Researcher: An aspartate on a helix of PqqD, a pyrroloquinoline quinone biosynthesis protein, sits beside a hydrophobic patch at the site this nanobody covers.

The target is: MKSKVNFDAAYIPSEDLVCREIEGELIIVPLVAGMGDIEDELFTLNETGRAVWAKLDGKKSLKAVTEELSAEYEAPPDEIKRDVIGLAEELLKRKMIVEASKK

The starting binder is: EVQLLESGGGEVQPGGSLRLSCAASGFTIGLYTTSWYRQAPGKQREWVSHIKANGITNYAESVKGRFTISRDNAKNTLYLQMSSLRAEDTAVYYCARPNFFASNGLEVWGQGTLVTVKP

Backbone model:
Amino acid sequence: MKSKVNFDAAYIPSEDLVCREIEGELIIVPLVAGMGDIEDELFTLNETGRAVWAKLDGKKSLKAVTEELSAEYEAPPDEIKRDVIGLAEELLKRKMIVEASKK
Amino acid sequence: EVQLLESGGGEVQPGGSLRLSCAASGFTIGLYTTSWYRQAPGKQREWVSHIKANGITNYAESVKGRFTISRDNAKNTLYLQMSSLRAEDTAVYYCARPNFFASNGLEVWGQGTLVTVKP
């Protein structure tokens, strides 16, 4: 069962994480019980995923993040969007990101 | 829709060769690290080889020197050339594509193709 994201909303990393860079990849380690609590559930972002993570600032919507990534990579925009949504849904499911409040 | 379809499996004698294909649709294969895995009866799925977007290839030690991964971007197809096949290579072979942004946990898998190396 997947968690749905709001593509027009902004997201920000949970404060309950430690991130460690190992060999150019970003490993996300939860600090609280229940977050990603399936055994051996380290989640790892590759180099392009680190770029997504850096853009999750609680201000830019996932739509805006996707538009920026589409300008930075030579991949088709629909592939970028699909995989941004897929990543965000997984991070939300693992409670590694939260939706930012609207003003 | 992202899909992967393996083909080229079959029965072969020890020392023989097979070429597996993985036709990709719904995404551009050359932009992703794509991989072959295999699962023998009663065993866990194991990584065999991958080819990165930049063309760098890596192999499991058990297949190094015998298997060659490649791709044809014009045909959007991944290949595994298998040579010097042994009985322990008998398995269902799968191709996989990760999410563009993740190293693990979000792979799309094919249905698999059976390779049988007769004793």

How do they meet, numbering each chain sequentially?

Modeller: All structures and binding effects here are computed, not measured. That aspartate, Asp83, forms a salt bridge with binder Arg97 and a hydrogen bond with the backbone of binder Phe100. Also in CDR3, Phe101 lies against the target's Val52, Leu69, Val84 and Leu87, while CDR1 reaches target Glu79 and Arg82.

Researcher: After P98D/N99M/F100R/N104G, how well does it bind?

Modeller: Probably less well. In the starting CDR3, Asn99 and Phe100 contact target Asp83, and Asn104 bonds to the target backbone. The mutant has no reliable pose, and no single change can be blamed.

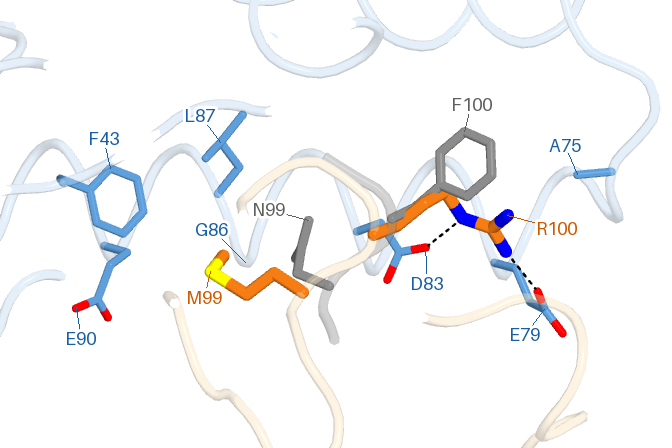
F100R and N99M, with old side chains gray, new ones orange, and target residues including Glu79 and Asp83 blue. Each close-up shows one of several predicted models, with close polar atoms joined by dashes; the text follows the consensus of the predictions, so the two can differ.

Researcher: Does A102T improve, impair or maintain binding?

Modeller: It likely impairs it greatly. Binder Ala102 only grazes the target loop from Phe43 to Asn46. Branched threonine may fit poorly in this version of CDR3, though its placement is uncertain.

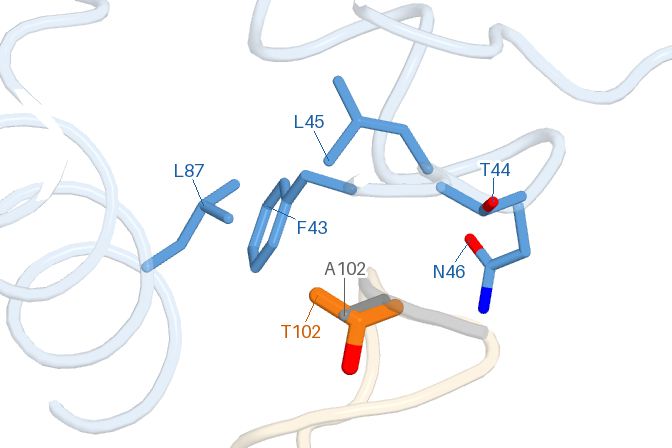
A102T beside target Phe43, Thr44, Leu45 and Asn46.

Researcher: Is G26E/A102T/G105L/E107V worse than the starting design?

Modeller: No, it is predicted to be better, and becomes the baseline. Binder Leu105 gains packing against target Phe43, and the binder's Thr102 backbone bonds to target Asn46. Binder Glu26 keeps the backbone bond to target Arg82, while Val107 has no lasting contact. The accompanying changes seem to accommodate threonine, but none earns the credit alone.

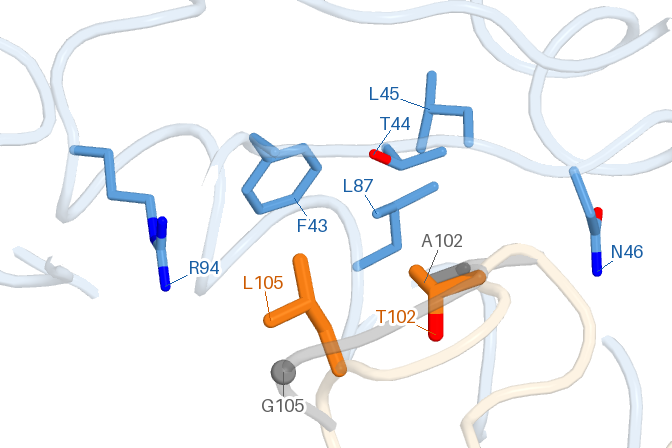
A102T and G105L near target Phe43, Asn46 and Leu87.

Researcher: Does F100L weaken or strengthen the grip?

Modeller: Neither, the predicted grip is essentially unchanged, so the baseline stays. Leucine keeps the backbone bonds to target Asn46, Thr48 and Asp83 but gives up packing on Thr48, Tyr73 and Ile80. Binder Tyr32 gains a bond to target Glu79, perhaps compensating.

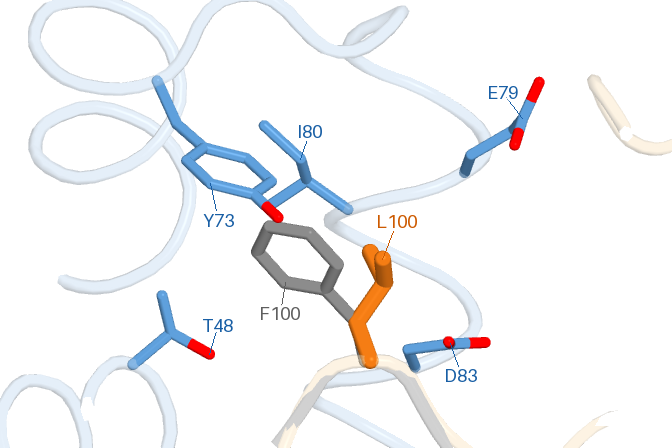
F100L among target Thr48, Tyr73, Ile80 and Asp83.

Researcher: Does T28F make a weaker binder?

Modeller: Yes, it is modelled as weaker. In CDR1, Thr28 bonds to target Glu79 through both backbone and hydroxyl. Phenylalanine keeps only the backbone bond, suggesting that the carboxylate prefers a hydrogen-bond donor here.

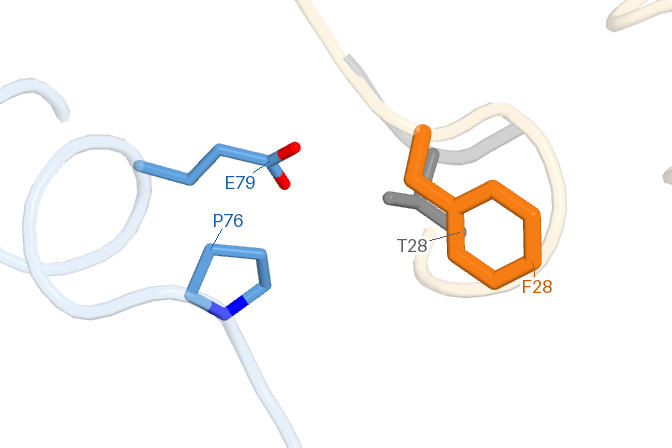
T28F beside target Pro76 and Glu79.

Researcher: How well does it bind after R97S?

Modeller: Probably far less well, with no trustworthy pose. Serine is short and neutral, so it presumably cannot replace the salt bridge to target Asp83. That bridge seems to outweigh any repulsion from target Arg82.

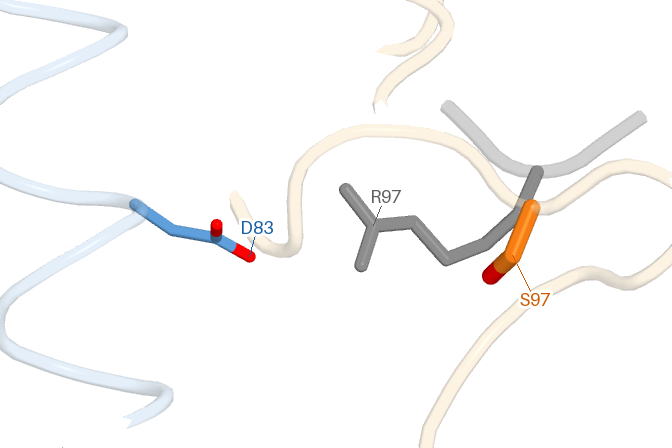
R97S with target Asp83.

Researcher: Estimate the effect of E26G/F100R/T102A/L105G.

Modeller: It likely impairs binding severely, leaving the pose unresolved. The reversions remove the leucine that rests on target Phe43, and binder Arg100 would bring charge where phenylalanine meets target Tyr73 and Ile80. Either could contribute.

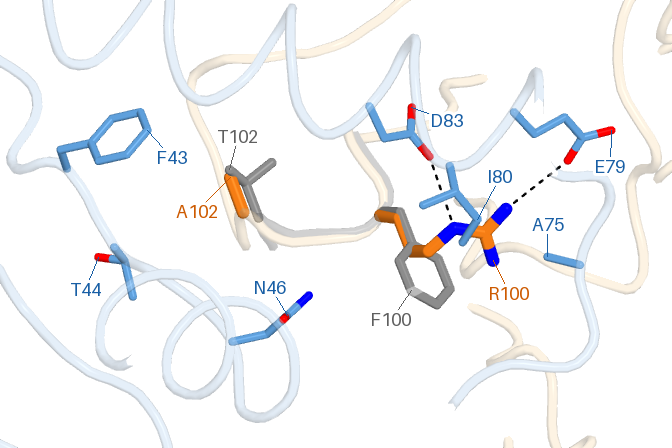
F100R and T102A near target Phe43, Asn46, Ile80 and Asp83.

Researcher: Is P98N worse than the baseline?

Modeller: No, it is predicted to bind better and is carried forward. This CDR3 position has no steady target contact either way, so replacing rigid proline may let the loop resettle. Binder Lys52 and Arg97 gain salt bridges to target Glu25 and Glu79 respectively, although CDR1 loses backbone bonds.

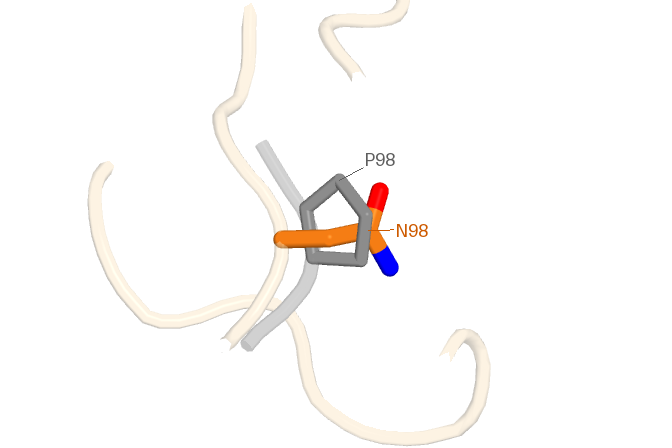
P98N, with no target residue close enough to draw.

Researcher: Does L31S loosen or tighten the grip?

Modeller: It is expected to loosen it. This CDR1 residue shifts its packing from target Glu74 to Ala75. CDR1 recovers hydrogen bonds, but the new salt bridges disappear, as does the bond from binder Asn99 to target Asp83. The cost may therefore be indirect.

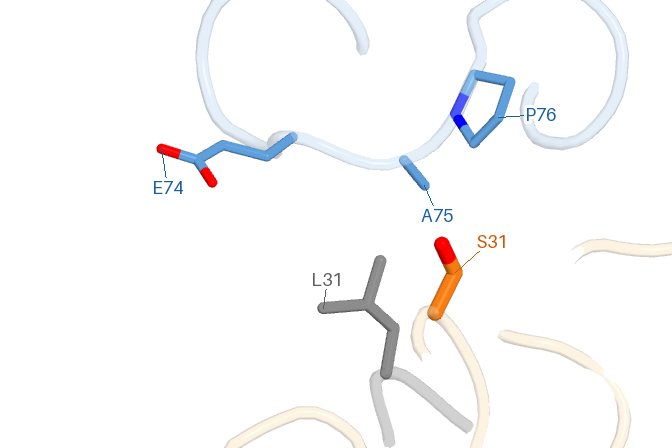
L31S beside target Glu74, Ala75 and Pro76.

Researcher: Does L31K/Y32K/N99A/T102D make it weaker?

Modeller: Yes, far weaker by prediction, with no dependable pose. Alanine cannot make binder Asn99's bond to the target's Asp83 backbone, and aspartate puts charge where binder Thr102 now touches target Phe43 and Leu87. Their effects cannot be separated from those of the CDR1 lysines.

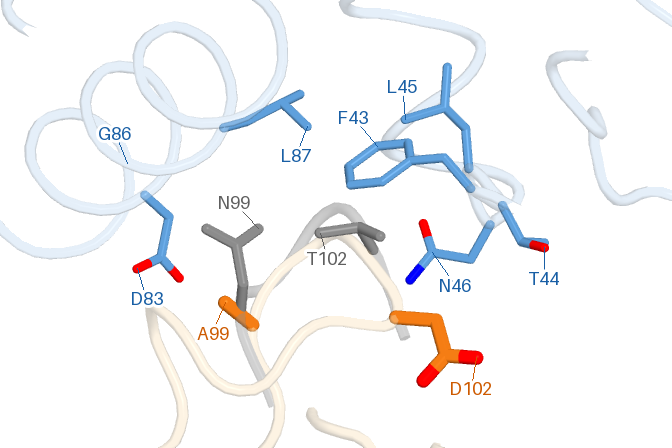
T102D and N99A laid onto the earlier design's pose, near target Phe43, Asp83 and Leu87.

Researcher: After N99L/F101Y/N104G/L105D, how well does it bind?

Modeller: Probably much less well, and it cannot be placed with confidence. Binder Tyr101 would bring a hydroxyl to the hydrophobic patch, and binder Asp105 could repel target Glu90. The replaced asparagines' bonds would also go, so several causes are plausible.

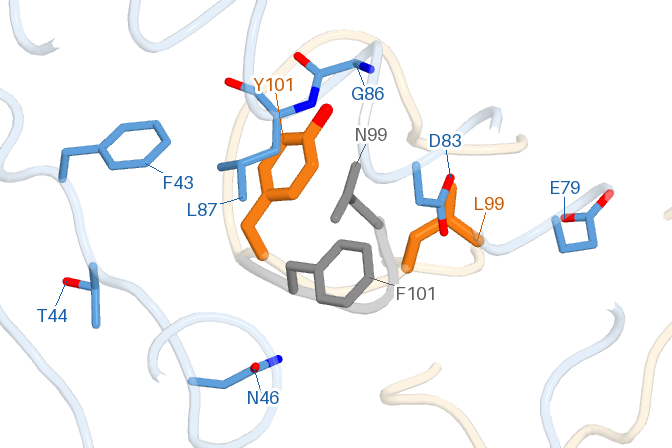
F101Y and N99L laid onto the earlier design's pose, near target Asn46, Asp83 and Leu87.

Researcher: Would L31R improve, impair or maintain binding?

Modeller: It likely impairs it greatly. Arginine bonds to the backbone of target Glu74 and touches Ala75, while binder Arg97 loses its bridge to target Glu79. Other contacts both come and go, and they do not explain so large a drop.

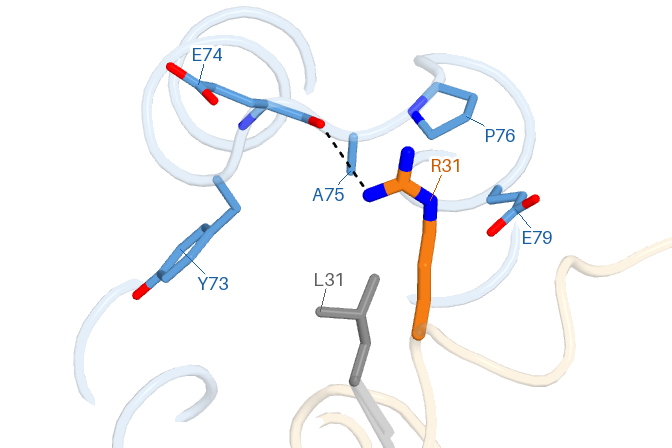
L31R near target Glu74, Ala75 and Glu79.

Researcher: With Asn98 now in the binder, is F100L worse than the baseline?

Modeller: No, it is computed to be better, and is kept. Leucine retains the backbone bonds and trades packing on target Thr48, Tyr73 and Ala75 for Ile80. CDR1 regains backbone bonds to target Glu79 and Arg82, though the bridges to Glu25 and Glu79 go. Since this change is neutral alongside binder Pro98, its value appears to depend on the surrounding loop.

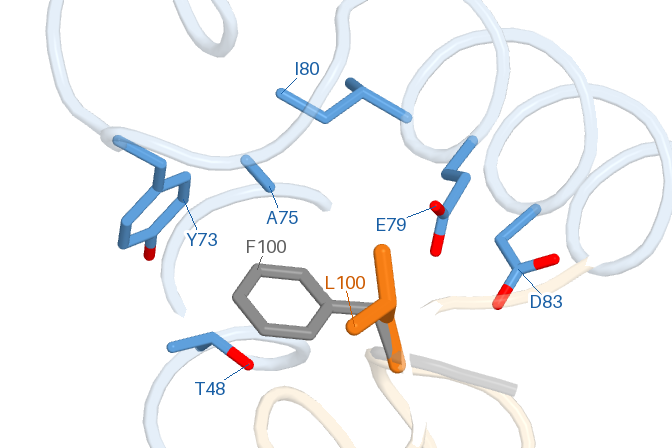
F100L among target Tyr73, Ala75, Ile80 and Asp83.

Researcher: Does F101H weaken or strengthen the grip?

Modeller: It is predicted to weaken it sharply, with no credible pose. Histidine is smaller and more polar than phenylalanine, probably a poor match for target Val52, Leu69, Val84 and Leu87.

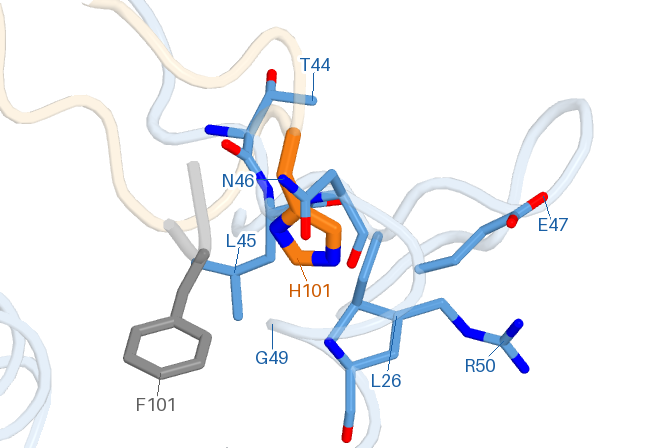
F101H laid onto the earlier design's pose, near target Leu45, Asn46 and Gly49.

Researcher: Does N104G give a weaker binder?

Modeller: Yes, weaker in the model. Binder Asn104 bonds to the backbone of target Leu42 and Thr44. Glycine has no side chain and holds no steady contact, which probably loosens that edge of the interface.

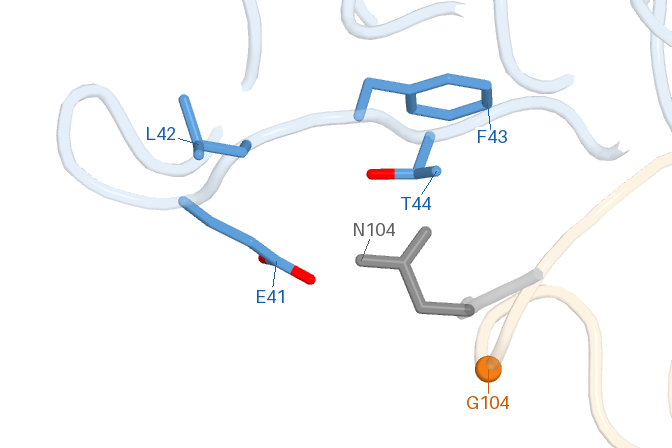
N104G beside target Leu42, Phe43 and Thr44.

Researcher: How well does it bind after L100Y?

Modeller: Probably less well. Tyrosine keeps the backbone bonds and reaches target Thr48, Tyr73 and Ala75 but leaves Ile80, and binder Asn104 stops packing against target Thr44. In this loop, leucine seems to fit better than an aromatic ring.

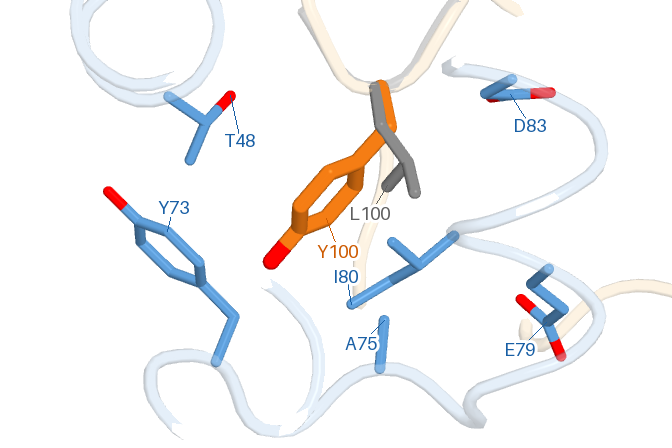
L100Y among target Thr48, Tyr73, Ala75 and Ile80.

Researcher: Estimate what N98H/T102S/S103Y/L106P does to binding.

Modeller: It likely impairs it. Binder Pro106 loses leucine's packing on target Phe43, Leu87 and Glu90. Binder Tyr103 still bonds to target Glu25 but loses the backbone pairing with Thr44, and CDR1 backbone bonds also go. No one change is isolated.

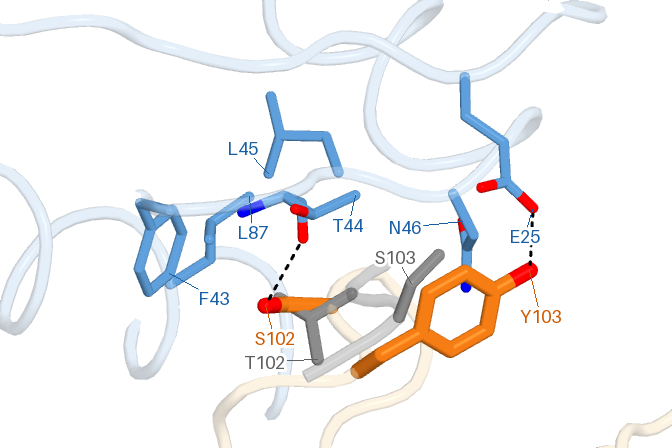
S103Y and T102S near target Glu25, Phe43 and Thr44.

Researcher: Which design is best overall?

Modeller: The one carrying G26E/P98N/F100L/A102T/G105L/E107V, predicted to bind far better than the start, with a confidently modelled interface.

Its sequence is: EVQLLESGGGEVQPGGSLRLSCAASEFTIGLYTTSWYRQAPGKQREWVSHIKANGITNYAESVKGRFTISRDNAKNTLYLQMSSLRAEDTAVYYCARNNLFTSNLLVVWGQGTLVTVKP

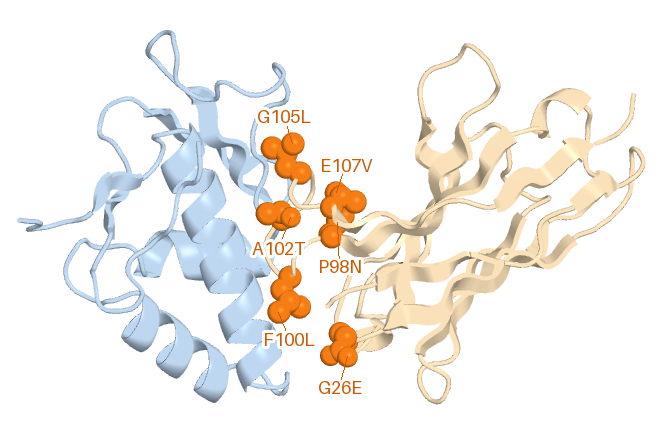
The final complex, with the target pale blue, the binder pale orange and side chains that differ from the start as orange spheres.

Researcher: What does this target want from a binder?

Modeller: The predictions favor a CDR3 that sets Phe101 on the target's hydrophobic patch and surrounds target Asp83 with binder Arg97, Asn99 and the backbone at 100. Leucine suits that position once asparagine replaces binder Pro98. They also favor hydrogen-bonding side chains at binder 28 and 104, facing target Glu79 and the loop backbone. Leucines at binder 105 and 106 cover target Phe43, though their support comes only from combined changes.

The predictions disfavor histidine at binder 101, serine at 97, tyrosine at 100, phenylalanine at 28, glycine at 104, and serine or arginine in place of Leu31. Threonine at binder 102 is predicted to do well only alongside other changes, so each side chain needs judging within its loop.